# Sequence changes in a minibinder against an N-acetyltransferase

The target is an N-acetyltransferase.

Target sequence: MNNLPSKKPVHFQHHTAEVSLEATIGKETKIWHHAHVREGAKIGMNCVVGKNVYIDIEVIVGHNVKIQNNVSVFHGVELGNGVFVGPHVCFTNDKVPRAINEDGTPKKTTDWKIKKTIVKDGASIGANATILPGITIGTFAMIGAGSVVTKDIGDFELAYGNPAKVQGKVDKSGNIIKKSKTRREK

Starting binder sequence: MIILVKENGKYQLRKLLPDGMYAVPSITEKEAKIIQDFAQKYAGDEEKIQELDDTIDEAYFSN

Predicted structure:
């Protein structure tokens, strides 16, 4: 027995979770009740995959990511390091969804092109936000709860509403950065 | 308890807990064979099987 290799990454999963053996899971990641992690998915170290979270085929999730309950991370979505995804966040991947073709036949998903959605390192997405396809959410950006994000959000930007509008900036701790007042003395 | 599982040609070691498990999903076929051969060779030898479990725990699950 002396030829067993050096230590490999160890993760935790709840017994109700379905984690493909073809997924790569980083050390100390915890995967909770009824989560489903598909083949080819790559999840980094020290992540939390919440209850009833779906991680699609070949999805890449960085390190130190928290994905709260009831989120689906569909193919085409990439989560950077230190990302926070609030509960019930809805990533979408088809701008013109139809169940059928013009001729009434069922539409197949194999031929539509996925626009990648990228959530950069340190960004936070509030609960119940909806993210349209092909959106880039910048480094340490903060998306308010219930927002509908229809355009890219820049680094350190605070955005909320439906449609989400940039309302200011935040620091790495998520605190709103107060602007210095500039006044005309007249 | 530590078990070895196989699915779709992939091997995983699991350390079972009441509410879940710690898992090592990157077990190679060579590693799996070493573990399986030892367990089969010493089946019924409680001391040797405990030695196997302790070795696996230290190699894969210890801090």
């Amino acid at each position: 027995m002396n030829n067993l290799p050096s230590k490999k990454p160890v993760h935790f999963q709840h017994h109700t979770a379905e984690v493909s053996l073809e997924a790569t899971i980083g050390k100390e990641t915890k995967i909770w009740h009824h989560a489903h992690v598909r083949e080819g998915a790559k999840i980094g170290m020290n992540c939390v995959v919440g209850k009833n979270v779906y991680i699609d085929i070949e999805v890449i999730v960085g390190h130190n990511v928290k994905i709260q309950n009831n989120v689906s991370v569909f193919h085409g979505v990439e989560l950077g390091n230190g990302v926070f995804v609030g509960p019930h966040v809805c990533f979408t991947n088809d701008k013109v969804p139809r169940a059928i073709n013009e001729d009434g036949t069922p539409k197949k998903t194999t031929d539509w092109k996925i626009k990648k959605t990228i959530v950069k390192d340190g960004a936070s997405i509030g609960a119940n936000a909806t993210i349209l396809p092909g959106i880039t959410i910048g480094t340490f950006a903060m998306i308010g709860a219930g927002s509908v994000v229809t355009k890219d959000i820049g680094d350190f930007e605070l955005a909320y509403g439906n449609p989400a509008k940039v309302q200011g900036k935040v620091d790495k701790s998520g605190n709103i950065i107060k602007k210095s007042k500039t006044r005309r003395e007249k | 308890m530590i078990i070895l599982v196989k699915e779709n040609g992939k091997y995983q070691l699991r350390k079972l807990l009441p509410d879940g498990m710690y898992a090592v999903p990157s077990i190679t076929e060579k590693e799996a064979k070493i573990i399986q051969d030892f367990a089969q060779k010493y089946a019924g030898d409680e001391e040797k099987i405990q030695e196997l479990d302790d070795t696996i725990d230290e190699a894969y699950f210890s801090n």

All structures and binding effects described here are computed predictions; none has been measured.

1. The first round makes the change D19T in a binder loop, where the aspartate has a backbone hydrogen bond to target H14. It is predicted to be tolerated, and the starting design remains the incumbent, the best design so far. Threonine keeps that bond and adds a main-chain pairing with target H15, while binder L17 loses its contact with target F12. The gain and loss may cancel.

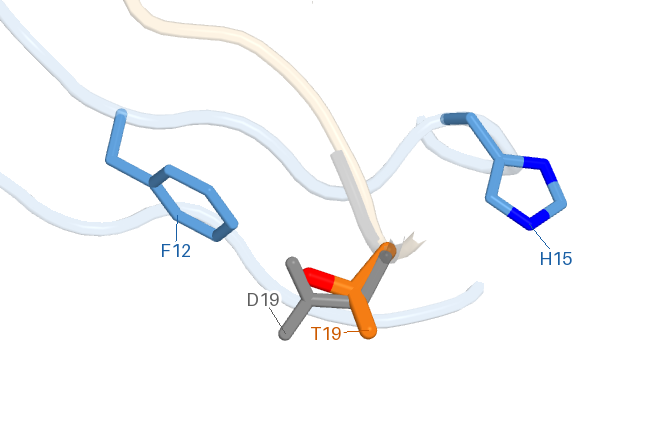
Binder change D19T near target F12 and H15, with the old side chain gray, the new one orange and target residues blue. In every panel, a dashed line is a polar contact in that particular model; some don't hold up in repeat predictions, and the text doesn't count them.

2. A59Y replaces an alanine in the binder's second helix that rests against target L4. The variant is about as likely to bind, by the model, and is not kept. Tyrosine lies against target L4, P5 and S6 and hydrogen-bonds to their backbone, but binder Y60 loses target P5. The adjacent rings may compete for one surface.

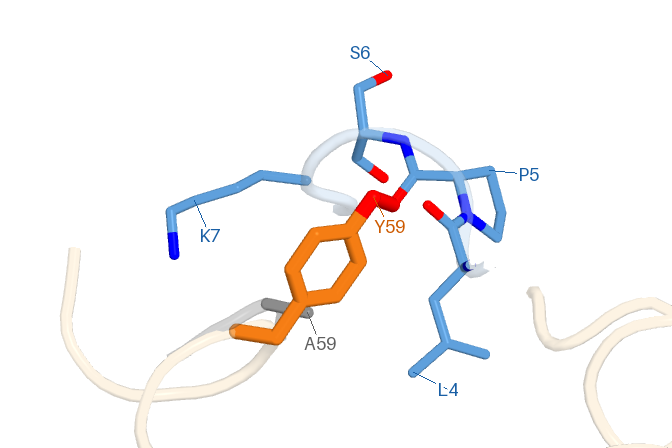
A59Y beside target L4, P5, S6 and K7.

3. Y11W, E31L and Y60R are made together. Binder Y11 grazes target L21, E31 touches target P5 and forms a salt bridge with K8, and Y60 covers target L4, P5 and K8. The combination is predicted to be severely damaging and is dropped. No reliable pose emerges. Removing the acidic partner of target K8 while adding a positive charge nearby is a plausible cause, though no change is isolated.

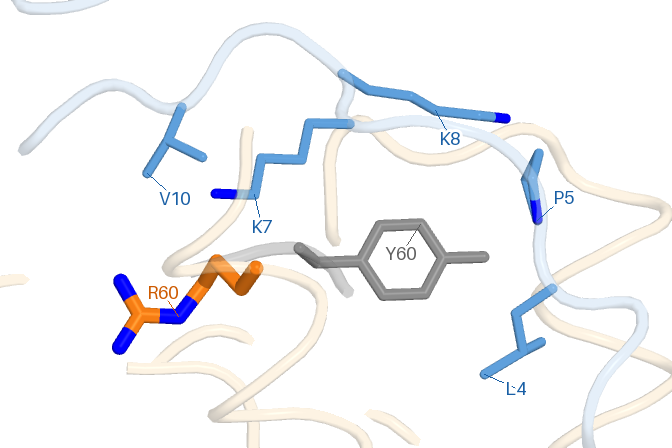
Y60R, overlaid on the earlier pose, with target L4, P5 and K8.

4. I34F enlarges a residue of the binder's first helix that touches target M1. The change is computed to be neutral, and the incumbent stands. Phenylalanine makes no consistent target contact, which suggests that this particular contact with the methionine is dispensable.

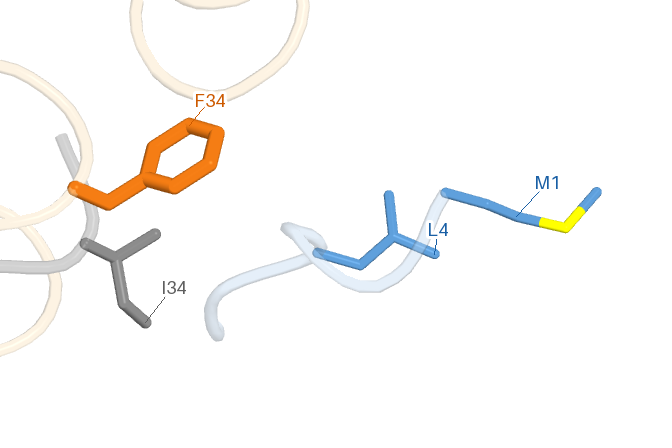
I34F with target M1 and L4.

5. D19I is paired with A59Y, altering the loop aspartate bonded to target H14 and the helical alanine touching target L4. The pair is computed to be strongly unfavorable and is discarded. The binder cannot be placed with confidence. Since A59Y alone is tolerated, suspicion falls on D19I or the combination. Threonine, also branched, is accepted at position 19, so the loop may need a polar side chain.

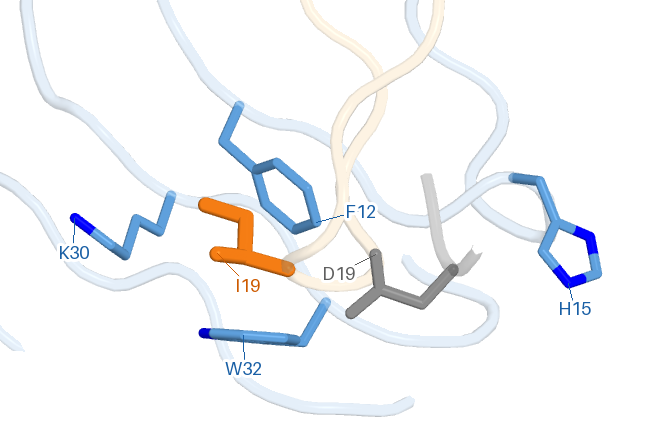
D19I, overlaid on the earlier pose, with target F12, H15, K30 and W32.

6. K10L changes a lysine on the binder's second strand that lies against target L21 and E22, and N63D changes the terminal asparagine, which brushes target K7. Together they are predicted to be advantageous, and the variant becomes the incumbent. Both positions keep their contacts, while binder P25 loses target H11. Leucine may better suit the nonpolar target L21, and aspartate may complement target K7, but their shares cannot be separated.

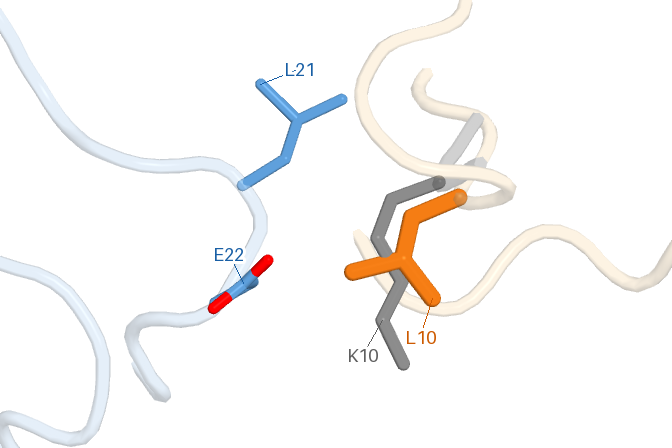
K10L beside target L21 and E22.

7. I56F and S62M alter a second-helix isoleucine in marginal contact with target L4 and a loop serine with a backbone hydrogen bond to target K7. The pair is predicted to be tolerated but is not carried forward. F56 settles against target L4 as binder Y60 leaves it, M62 has no lasting contact, and binder P25 gains target P9. Contacts appear to be traded with little net benefit.

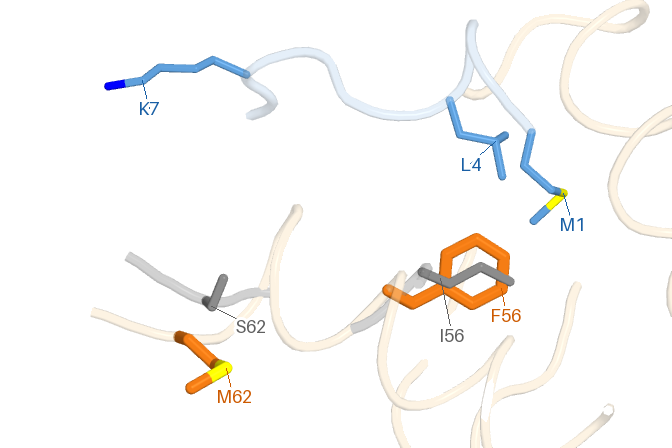
I56F and S62M with target M1, L4 and K7.

8. A23W places tryptophan on the binder's third strand, where alanine touches target H11 and pairs with its backbone. The variant is far less likely to bind, by the model, and alanine stays. There is no dependable pose to inspect. Strand pairing holds two backbones close together, and the bulky indole probably cannot fit without disturbing them.

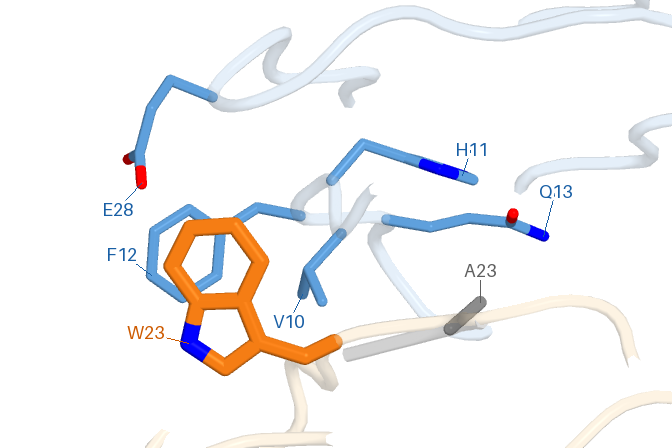
A23W with target V10, H11, F12, Q13 and E28.

9. T28D changes a loop threonine that only skims target K8. It is computed to be favorable and enters the incumbent. Aspartate itself makes no persistent contact. Binder P25 gains target P9, A23 no longer packs against target H11, and binder V24 and S26 lose target K8. These contacts do not explain the gain, although longer-range attraction to the target's lysines is possible.

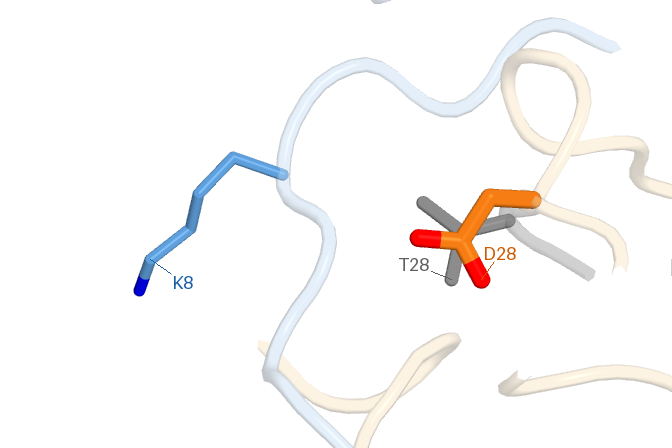
T28D with target K8.

10. Y22Q replaces a third-strand tyrosine lying over target V10 and F12. The change is predicted to be tolerated, leaving the incumbent as it is. Glutamine touches target H15 and takes over the backbone pairing with target Q13 from binder M21, which moves from target H15 to F12 and H14. Binder G20 replaces D19 in pairing with target H15. The strand seems to slip by one residue into a comparable register.

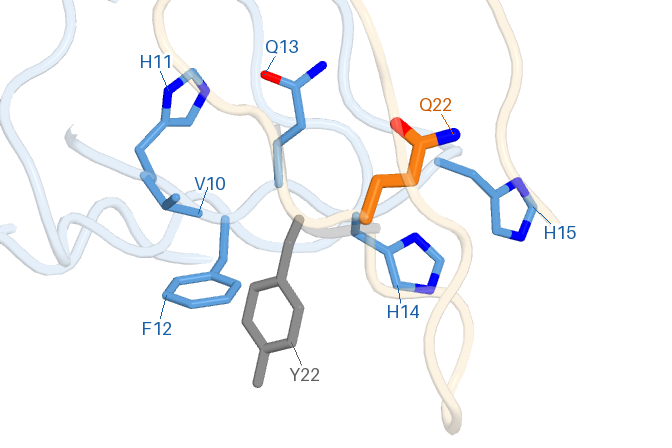
Y22Q alongside target residues V10 to H15.

11. T55S removes a methyl group from a second-helix residue that touches target M1. The variant is more likely to bind, by the model, and becomes the incumbent. Serine still touches the methionine, and the only new interaction is a potentially repulsive approach of binder D63 to target E28. The contacts leave the improvement unexplained.

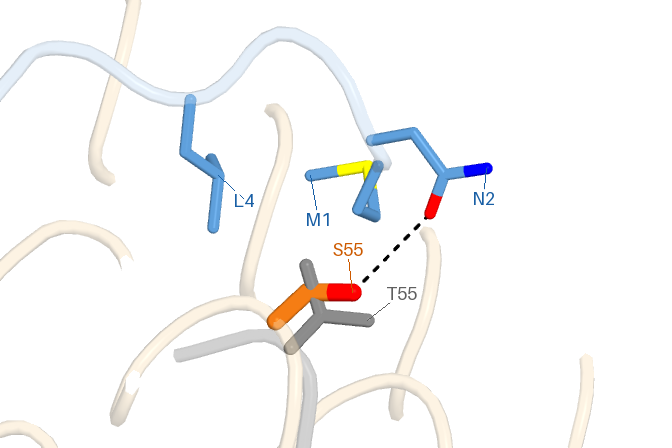
T55S near target M1, N2 and L4.

12. This round combines Y22R, S55Q and D63R. Binder Y22 covers target V10 and F12, S55 touches target M1, and D63 has a backbone hydrogen bond to target K7 and lies near target E28. The set is computed to be highly unfavorable and is not retained. Without a trustworthy pose, the cause is uncertain. The arginines may be repelled by target K7 and K8, or glutamine may crowd target M1.

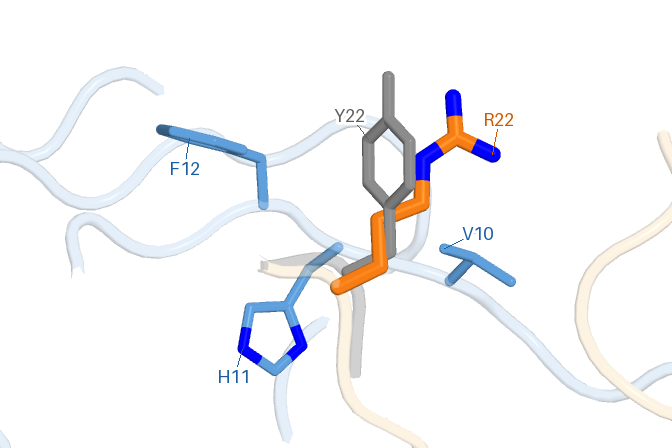
Y22R, overlaid on the earlier pose, with target V10, H11 and F12.

13. L10T, V24Y and A59D are introduced at once. Binder L10 meets target L21 and E22, third-strand V24 meets target V10, and A59 touches target L4 while hydrogen-bonding to the backbone of K7. The result is predicted to be very damaging, so the incumbent is unchanged. The model finds no convincing arrangement. Reduced nonpolar contact, crowding along the strand and a charge beside target L4 could each contribute.

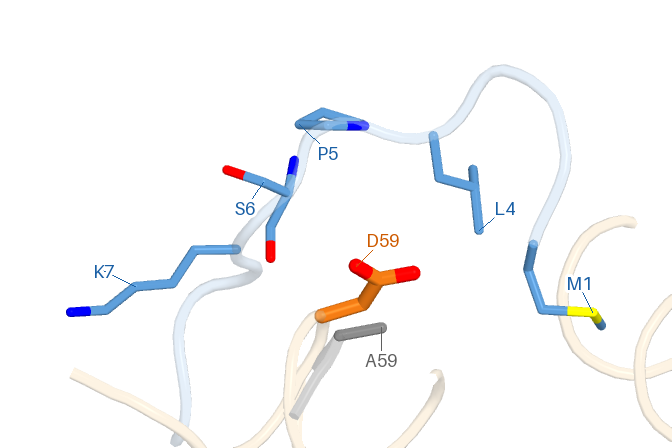
A59D with target M1, L4, P5, S6 and K7.

14. M21L and F61M exchange one nonpolar side chain for another at two sites. Third-strand M21 pairs with the backbone of target Q13 and lies against Q13 and H15, while second-helix F61 rests on target V10. The variant is much less likely to bind, by the model, and is set aside. Its placement is unresolved. Shape, beyond hydrophobicity, probably matters at one or both positions.

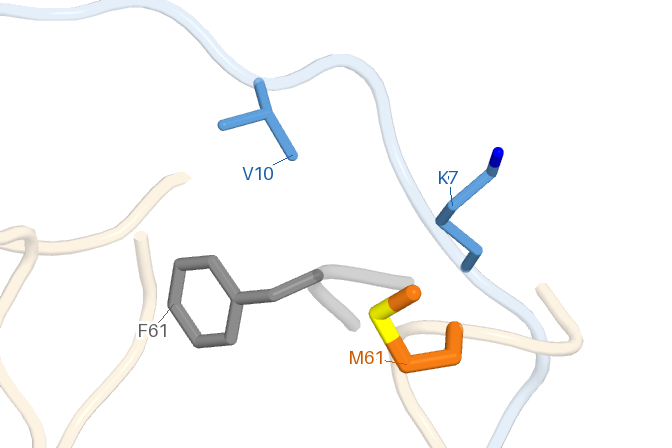
F61M, overlaid on the earlier pose, with target K7 and V10.

15. P25V replaces a third-strand proline in contact with target K8 and P9. The change is predicted to be advantageous and is adopted. Valine keeps only the K8 contact. Binder G20 now pairs with target H15, D19 loses its bonds to target H14 and H15, and M21 gives up its pairing with target Q13 and gains F12 and H14. Removing proline's ring may let the strand settle more easily. A similar slip is neutral in round 10, so the register alone is unlikely to explain the gain.

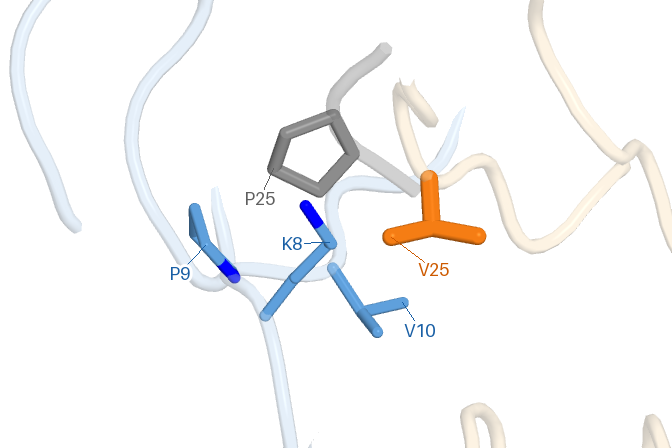
P25V, with the old binder overlaid on the new pose, beside target K8, P9 and V10.

16. Y22Q, Q40E and S62K are made together. Binder Y22 now pairs with the backbone of target Q13 and touches H15, whereas first-helix Q40 and loop S62 have no regular target contact. The set is computed to be favorable and gives a new incumbent. Q22 preserves the tyrosine's contacts, and E40 and K62 remain unengaged. Binder D19 regains its bond to target H14, and V25 reaches target V10. Glutamine may suit its polar neighbors in this register, but Y22Q alone is neutral in an earlier background, so no single change can be credited.

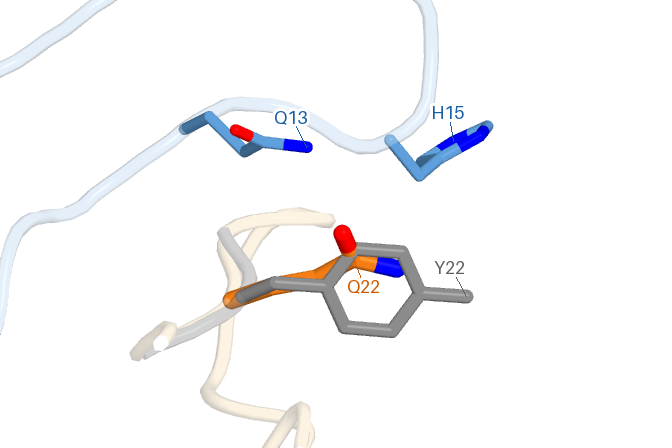
Y22Q beside target Q13 and H15.

The last incumbent is the best design overall and is far more likely to bind than the start, by the model. It carries K10L, Y22Q, P25V, T28D, Q40E, T55S, S62K and N63D.

Final binder sequence: MIILVKENGLYQLRKLLPDGMQAVVSIDEKEAKIIQDFAEKYAGDEEKIQELDDSIDEAYFKD

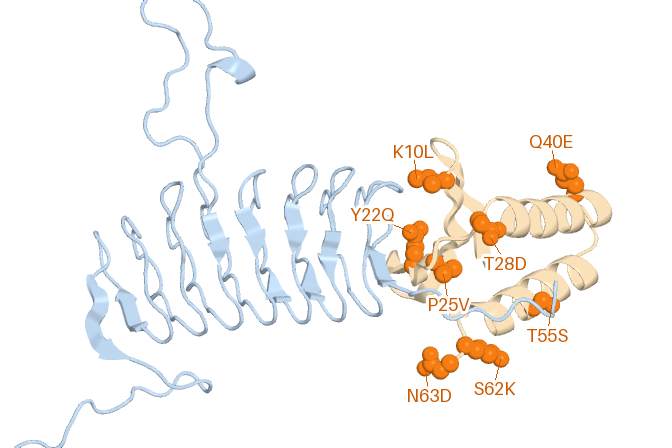
The final complex, with the target pale blue, the binder pale orange and side chains that differ from the start as orange spheres.

The predictions favor a binder that pairs a strand with the target's H11 to H15 segment. Binder G20, Q22 and V24 supply the backbone hydrogen bonds to target H15, Q13 and H11. Along this stretch, the preferred design has a polar residue at 19, a small one at 23 and valine in place of proline at 25. Its flexible M21 spans target F12, Q13, H14 and W32.

On either side, the model favors mostly nonpolar contacts. Binder V5 and L10 meet target L21, L17 meets target F12, and aromatic F61 covers target V10. Binder I34, F38, L52 and a small S55 surround target M1, while acidic E31 and aromatic Y60 engage target K8.

The clearest predicted liability is tryptophan at binder position 23, and added aromatic bulk at 34, 56 or 59 shows no benefit. Combined changes suggest, less certainly, avoiding isoleucine at 19, arginine at 22, 60 or 63, loss of the E31 salt bridge, joint replacement of M21 and F61, and the grouping of threonine at 10, tyrosine at 24 and aspartate at 59.